# A helical minibinder for a DUF2383 protein from Sphingobacterium

The starting design is a 64-residue minibinder with two helices, rich in glutamate, lysine and arginine. In prediction it finds no settled position on its target, a DUF2383 domain-containing protein from Sphingobacterium.

Target sequence: MQQSTREPLDILHDLVEINNDRIEGYSKAIELLPGGQHTDLRSIFEKYRDQSADFKTEIAPLVLQIGQDLTDHTRLSGKIFRAWMSLKSTFSSADRLNVLELAEQGEEEFDKVYQNFLENEIGEDNPIREMLLRQSQEQKAAYDHIKILHDNAKVNV

Starting design: SEEEEEEKERRKRRLRRMIIRLEIVLSFLDFAEKFASEEDKEKIEELKEEIREAIEELREELAQ

Computed backbone of the complex, before any changes:
């Protein structure tokens, strides 16, 4: 299991980066909501943004123990940063349906990330598995909630 | 060796995760493009092509 110890640390670092992406996605979704409107969605998006911040708080102390640069991750950081900056600069608001579509698309991809880690990358005896399973269940619940909100918004258009 | 094969598999899993991150960003850029001016659409499409090229490079590495 010595080889599993290094692999969980690599996975933990990627999970921090994915949760950073999720935080940015919800921050953008909040910015898109017209001011003074959709306070219910704003509260929900803030909750799920904060959920990713909480996930990072659980993960980050373990990642700091690595103490090394992850050069493969820096290969993408410039492109991802420019994509988020482009997204931030492109539009100032969107209607309820479009903002929910953005959130649902993001949550679906994040669910795939967690499922991939649990199914293909974390062994049954790995000490971080229980944390990842709980985070996955919480993220899946967020996805299901956003999907219901999106489905309801489609009926009202 | 067994260690060498396991390190190779860890690298492949990392490459797959990098691809997933890039695919997430593409999905958000597709959405942003719907609302962009013609000038901003050109910038978004150029960035999407850079990301697609990066995904392609990662997939080629994954096949090695």
């Amino acid at each position: 299991m010595q080889q599993s110890t290094r692999e969980p640390l690599d996975i933990l670092h990627d999970l921090v980066e994915i949760n950073n992406d999720r935080i940015e996605g919800y921050s953008k979704a909040i910015e898109l909501l017209p001011g003074g409107q959709h306070t219910d969605l704003r509260s929900i998006f803030e909750k799920y943004r904060d959920q990713s911040a909480d996930f990072k708080t659980e993960i980050a102390p373990l990642v700091l123990q690595i103490g090394q640069d992850l050069t493969d991750h820096t290969r993408l950081s410039g492109k991802i940063f420019r994509a988020w900056m482009s997204l931030k600069s492109t539009f100032s608001s969107a209607d309820r349906l479009n903002v929910l579509e953005l959130a649902e698309q993001g949550e679906e991809e994040f669910d795939k990330v967690y499922q991939n880690f649990l199914e293909n990358e974390i062994g049954e005896d790995n000490p971080i598995r229980e944390m990842l399973l709980r985070q996955s269940q919480e993220q899946k619940a967020a996805y299901d909630h956003i999907k219901i909100l999106h489905d309801n918004a489609k009926v009202n258009v | 060796s067994e260690e060498e094969e396991e390190e190779k598999e860890r690298r492949k899993r990392r490459l797959r995760r990098m691809i997933i991150r890039l695919e997430i960003v593409l999905s958000f850029l597709d959405f942003a493009e719907k609302f962009a001016s013609e000038e901003d659409k050109e910038k978004i499409e150029e960035l999407k092509e850079e990301i697609r090229e990066a995904i392609e490079e990662l997939r080629e590495e994954l096949a090695q």

All structures here are computed, and the effect of each replacement is inferred from those predictions rather than measured. Each design is compared with its parent, the best design up to that point. Replacements are always in the binder.

## Arg17Phe, Val25Ile and Phe31Val

In prediction, the design with Arg17Phe, Val25Ile and Phe31Val seems to bind far more strongly than the parent. The first helix now takes a definite position: Phe17 lies against target Asp14, Ile18, Val113 and Phe117, Ile25 meets target Ile80 and Trp84, and Val31 meets target Glu101, Leu102 and Gln105. Better nonpolar matching is a plausible cause, though no single replacement can take the credit. All three are carried forward.

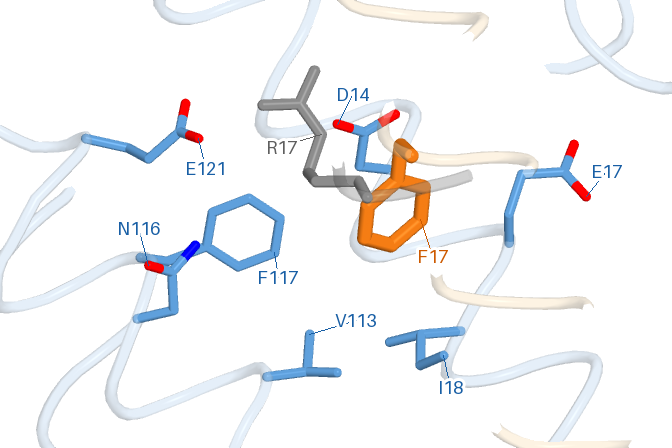
Arg17Phe, with the old side chain gray, the new one orange and target residues, including Asp14, Ile18, Val113 and Phe117, blue. Dashes in these pictures mark polar contacts in a single prediction; a bond that most other predictions lack is treated as absent in the text.

## Arg10Gly, Arg21Asn and Ala32Glu

Once Arg10Gly, Arg21Asn and Ala32Glu are made, binding is expected to fall sharply. In the parent's first helix, Arg10 forms a salt bridge with target Asp10, Arg21 pairs with target Glu17 and Asp21, and Ala32 touches target Phe91. The variant cannot be placed reliably. Lost charge pairing, a helix-weakening glycine and a carboxylate beside an aromatic ring could each contribute.

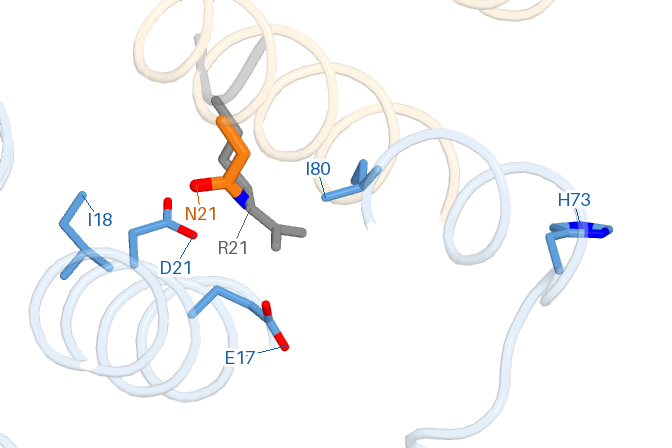
Arg21Asn with target Glu17, Ile18, Asp21, His73 and Ile80.

## Leu22Asp

Introducing Leu22Asp is predicted to lower binding. Leu22, in the first helix, rests on target Leu76, whereas aspartate pairs with target Lys79. Binder Arg13 also loses contact with target Asp10, Ile11 and Asp14. New polar contacts, here and elsewhere, apparently fail to repay these losses.

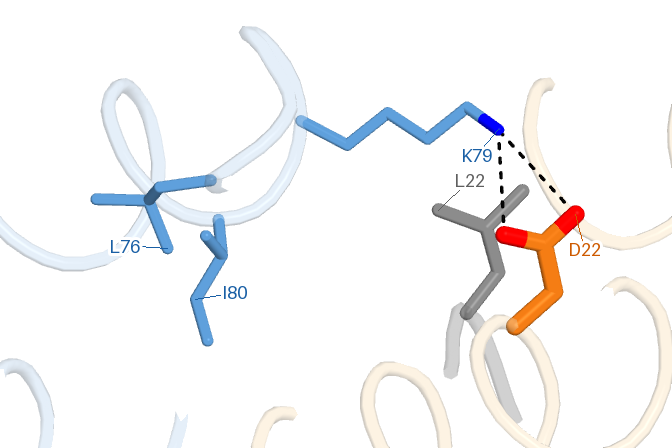
Leu22Asp with target Leu76, Lys79 and Ile80.

## Arg13Lys, Phe17Tyr and Ala54Tyr

The design with Arg13Lys, Phe17Tyr and Ala54Tyr is expected to show weaker binding than the parent. Lys13 keeps the salt bridge to target Glu121 but loses the one to Asp14. Tyr17 gives up target Ile18 and Val113, perhaps because its hydroxyl suits that nonpolar patch poorly. In the second helix, position 54 shifts from target Lys79 to Arg75 and Leu76. The individual effects cannot be separated.

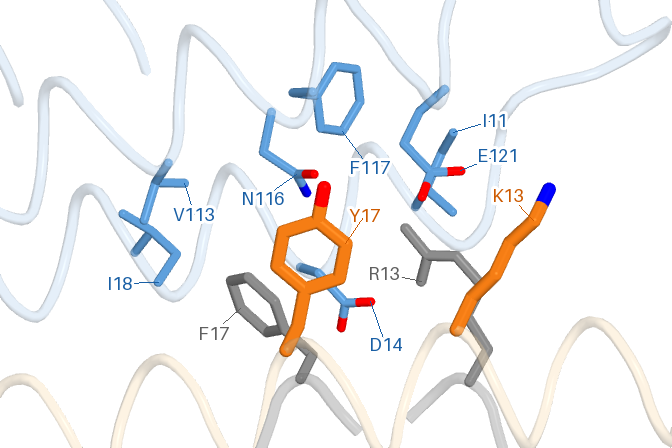
Phe17Tyr and Arg13Lys with target Ile11, Asp14, Ile18, Val113, Phe117 and Glu121.

## Phe28Ile

Against the target, Phe28Ile makes for a better predicted binder. Phe28, in the first helix, touches target Trp84, Leu102 and Gly106; isoleucine retains Trp84 and Gly106. No contact is gained, so the reason is uncertain, although a smaller side chain may let the helix seat more comfortably. This design becomes the parent.

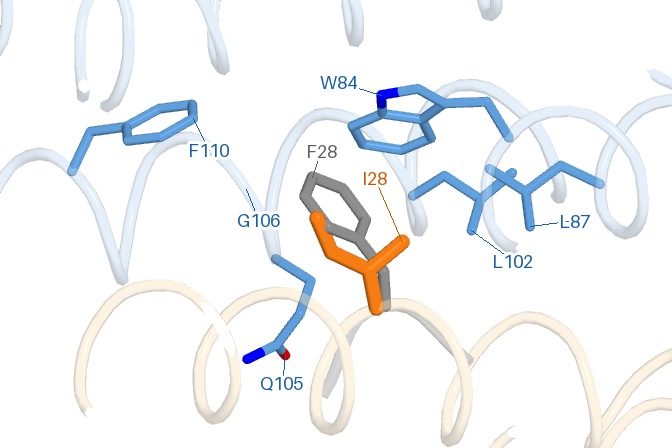
Phe28Ile with target Trp84, Leu102, Gly106 and their neighbors.

## Phe17Arg

The modelled Phe17Arg design seems to bind far less strongly than the parent. Arginine forms a salt bridge with target Asp14 and a hydrogen bond to the backbone of target Asp10, but abandons target Ile18, Val113 and Phe117. This reversal isolates one of the earliest replacements and suggests that covering the hydrophobic patch matters more than pairing with the acid at its edge.

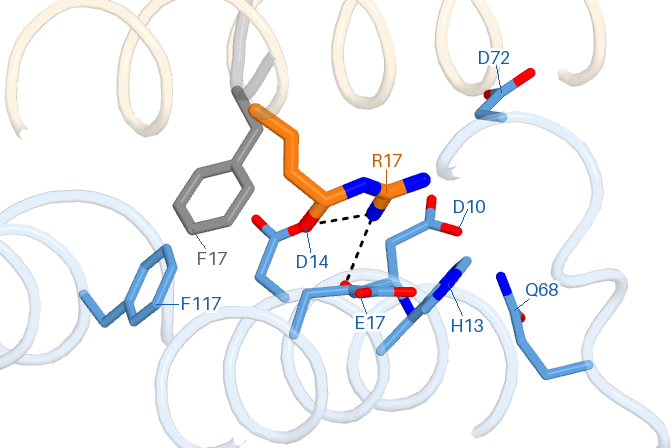
Phe17Arg with target Asp10, Asp14, Glu17 and Phe117.

## Met18Glu, Arg21Leu and Leu47Ile

With Met18Glu, Arg21Leu and Leu47Ile in place, binding is expected to decrease. Glu18 keeps target Leu76 but loses Asp72 and Arg75. Leu21 trades the salt bridges to target Glu17 and Asp21 for nonpolar contact with target Ile18 and Leu76. On the second helix, Ile47 keeps target Ala83 but loses Arg82. The missing salt bridges are a plausible cost, though this design does not isolate them.

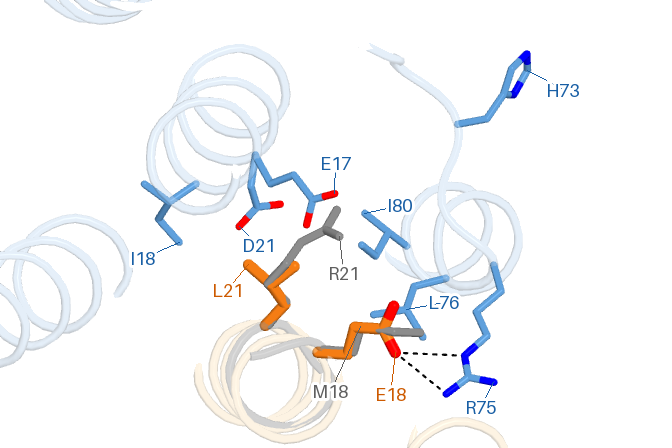
Arg21Leu and Met18Glu with target Glu17, Ile18, Asp21, Arg75 and Leu76.

## Ala54Met

Introducing Ala54Met is predicted to leave binding about the same. Alanine touches target Lys79, and the longer methionine also reaches target Arg75. Contact with such flexible, charged side chains may be worth little. The parent keeps Ala54.

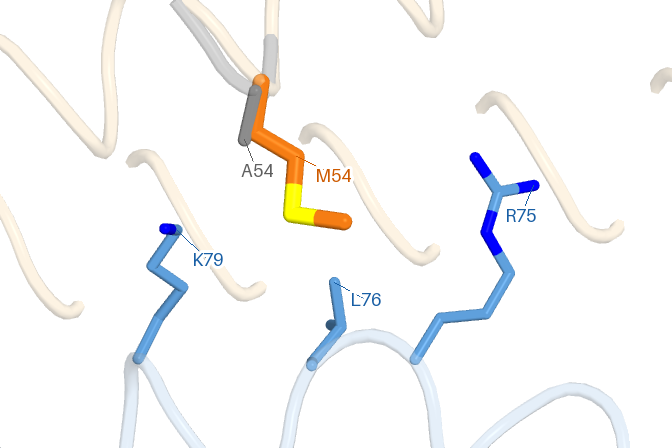
Ala54Met with target Arg75, Leu76 and Lys79.

## Glu6Lys

The Glu6Lys design is expected to show binding on par with the parent. Glu6, near the start of the first helix, only grazes target Arg6, and lysine finds no lasting partner. The position seems peripheral enough to tolerate a charge reversal. The replacement is not kept.

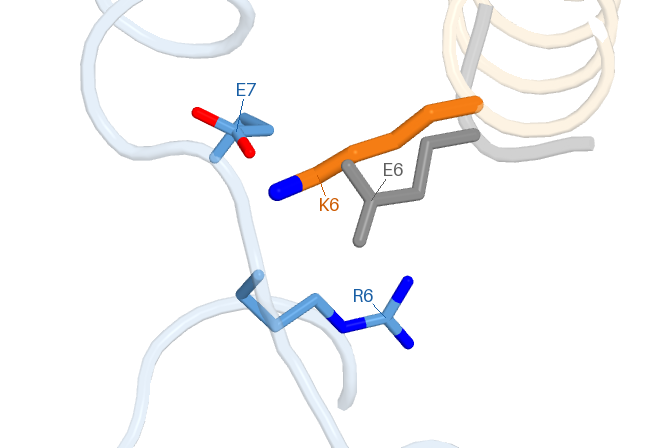
Glu6Lys with target Arg6 and Glu7.

## Arg21Tyr

Arg21Tyr makes for a far worse predicted binder. The parent's arginine pairs with target Glu17 and Asp21, whereas the variant has no dependable placement. A rigid, neutral ring presumably cannot stand in for a positive charge between these carboxylates.

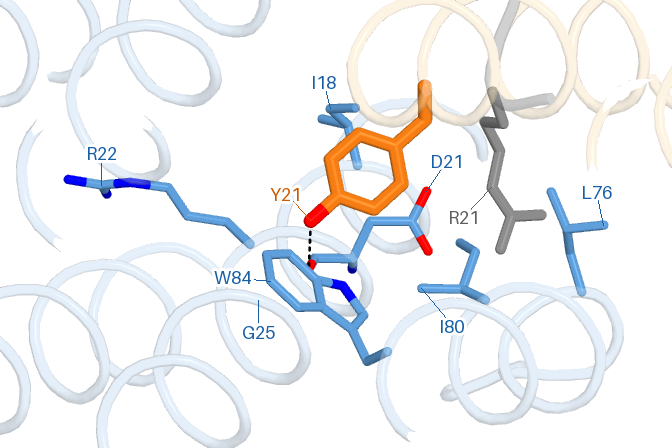
Arg21Tyr with target Ile18, Asp21, Leu76, Ile80 and Trp84.

## Glu50Gln

In prediction, the Glu50Gln design seems to bind more strongly than the parent. Glu50, in the second helix, forms a salt bridge with target Arg82, while glutamine makes no persistent contact. Elsewhere, binder Met18 and Leu22 move onto target Ile80, leaving target Arg75 and Leu76 respectively, and binder Arg13 regains target Ile11. Releasing the salt bridge may allow the first helix to settle better. Glu50Gln is carried forward.

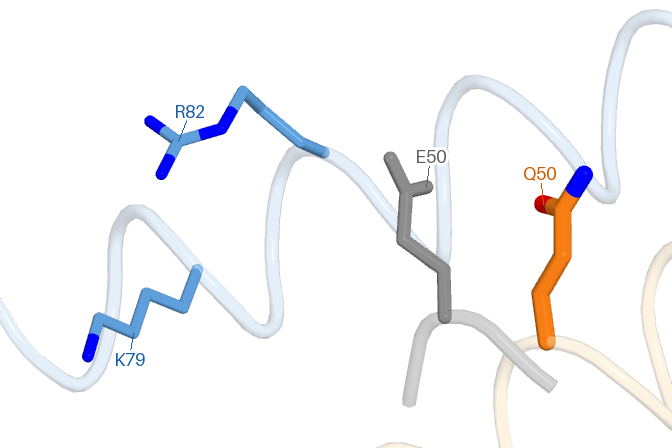
Glu50Gln with target Lys79 and Arg82.

## Ile24Ala

Once Ile24Ala is made, binding is expected to drop steeply. Ile24, in the first helix, lies against target Glu109 and Phe110, but alanine reaches only Glu109. Binder Phe17 also loses target Ile18, and binder Met18 and Leu22 leave target Ile80. The bulk of isoleucine appears to support packing well beyond its own site.

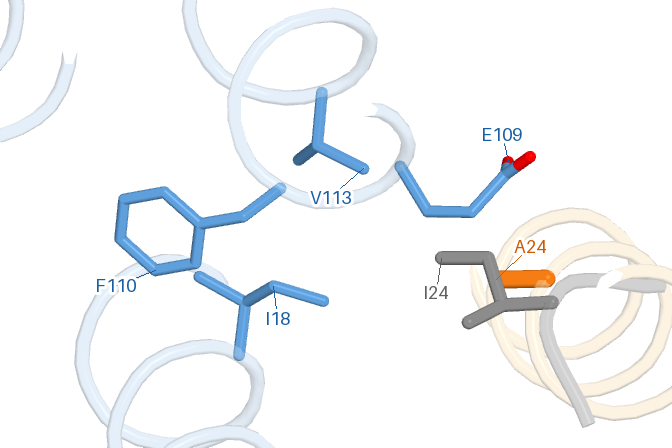
Ile24Ala with target Ile18, Glu109, Phe110 and Val113.

## Leu22Asn

Introducing Leu22Asn is predicted to weaken binding. Leucine sits against target Ile80, whereas asparagine merely brushes target Leu76 and Ile80. Binder Met18 and Leu29 also lose target Ile80 and Leu87, respectively. Since neutral asparagine and charged aspartate both fare worse than leucine, the likely common cost is lost hydrophobic surface.

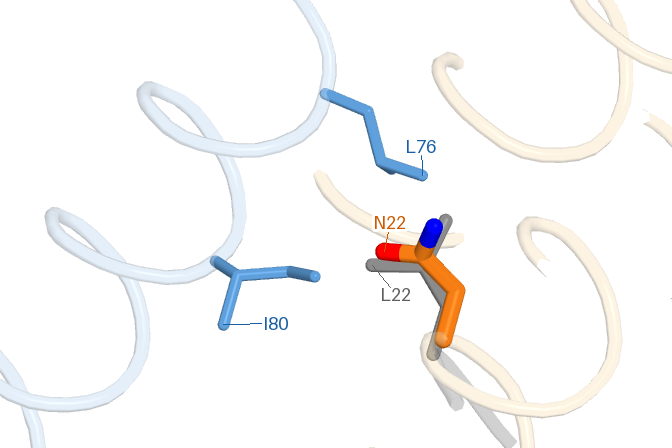
Leu22Asn with target Leu76 and Ile80.

## Arg21Leu

The design with Arg21Leu alone is expected to show much weaker binding than the parent. Arg21 touches target Ile80 while pairing with target Glu17 and Asp21; with leucine, the binder has no well-defined position. Hydrophobic bulk apparently cannot replace the charge. The earlier design containing Leu21 stayed in place and lost less, but it had a different parent and other replacements.

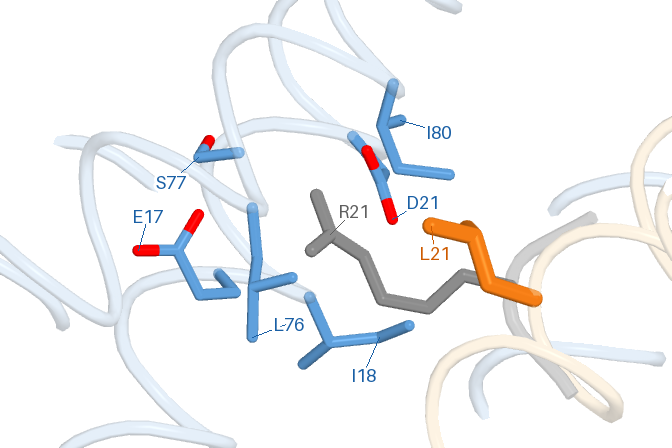
Arg21Leu, laid onto the parent's pose, with target Glu17, Ile18, Asp21, Leu76 and Ile80.

## Ile20Leu, Ile24Ala and Asp40Gly

Together, Ile20Leu, Ile24Ala and Asp40Gly make for a worse predicted binder. Position 20 exchanges a glancing contact with target Val113 for packing against Asn116, and Ala24 again misses target Phe110. In the second helix, Gly40 loses target Phe91 and only skims Thr90. The decline is milder than with Ile24Ala alone, so the other replacements may compensate in part.

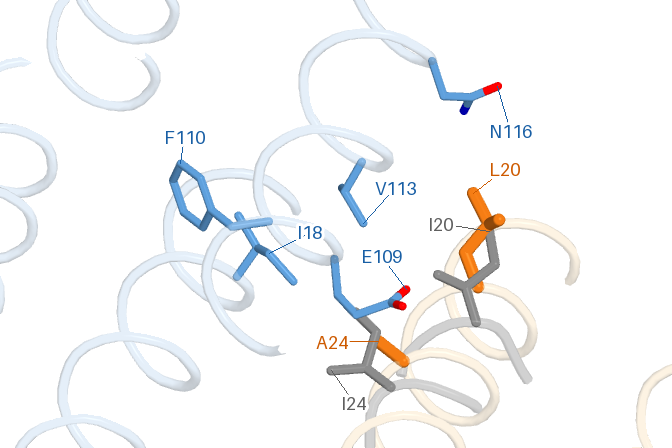
Ile24Ala and Ile20Leu with target Glu109, Phe110, Val113 and Asn116.

## Glu2Ala, Arg21Val and Ile24Ala

The modelled design with Glu2Ala, Arg21Val and Ile24Ala seems to bind far less strongly than the parent. Position 2 has no stable contact in either form. Val21 keeps target Ile80 but forfeits the salt bridges, Ala24 loses target Phe110, and binder Phe17 slips off target Ile18 and Val113. The result agrees with the single replacements at positions 21 and 24.

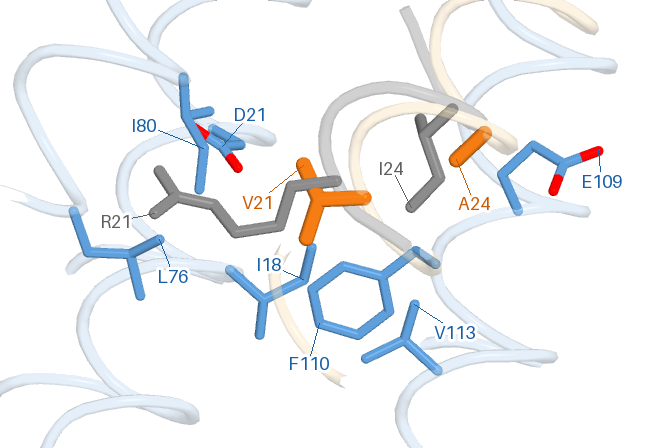
Arg21Val and Ile24Ala with target Asp21, Ile80, Glu109 and Phe110.

## The best design and what the target favors

The best design carries Arg17Phe, Val25Ile, Phe28Ile, Phe31Val and Glu50Gln. It is predicted to bind far better than the starting design, through a confidently modelled interface.

Final design: SEEEEEEKERRKRRLRFMIIRLEIILSILDVAEKFASEEDKEKIEELKEQIREAIEELREELAQ

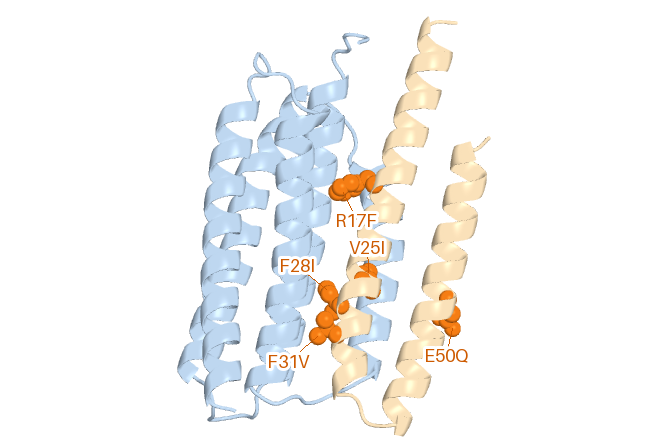
The whole final complex, with the target pale blue, the binder pale orange and the side chains that differ from the start as orange spheres.

The predictions favor a first helix that combines a hydrophobic face with well-placed positive charge. Single replacements give the clearest support for phenylalanine at position 17, over target Ile18, Val113 and Phe117; arginine at 21, between target Glu17 and Asp21; and isoleucine at 24, against target Phe110. They also favor leucine at 22, beside target Ile80, and isoleucine over phenylalanine at 28, against target Gly106.

Other modelled contacts extend this face, although their contributions are not isolated. Binder Arg10 and Arg13 pair with target Asp10, Asp14 and Glu121, and binder Lys34 with target Glu101. Binder Ile25, Leu29, Val31, Ala32 and Phe35 cover the target's nonpolar surface around Trp84, Leu87, Phe91 and Leu102, supported by Ile44 and Leu47 of the binder's second helix.

The predictions disfavor arginine at 17, neutral replacements at 21, small polar residues at 22 and alanine at 24. Salt bridges need to be judged site by site: those from Arg21 appear central, new ones at 17 and 22 do not make up for lost packing, and at 50 a neutral glutamine is preferred to a glutamate that forms one.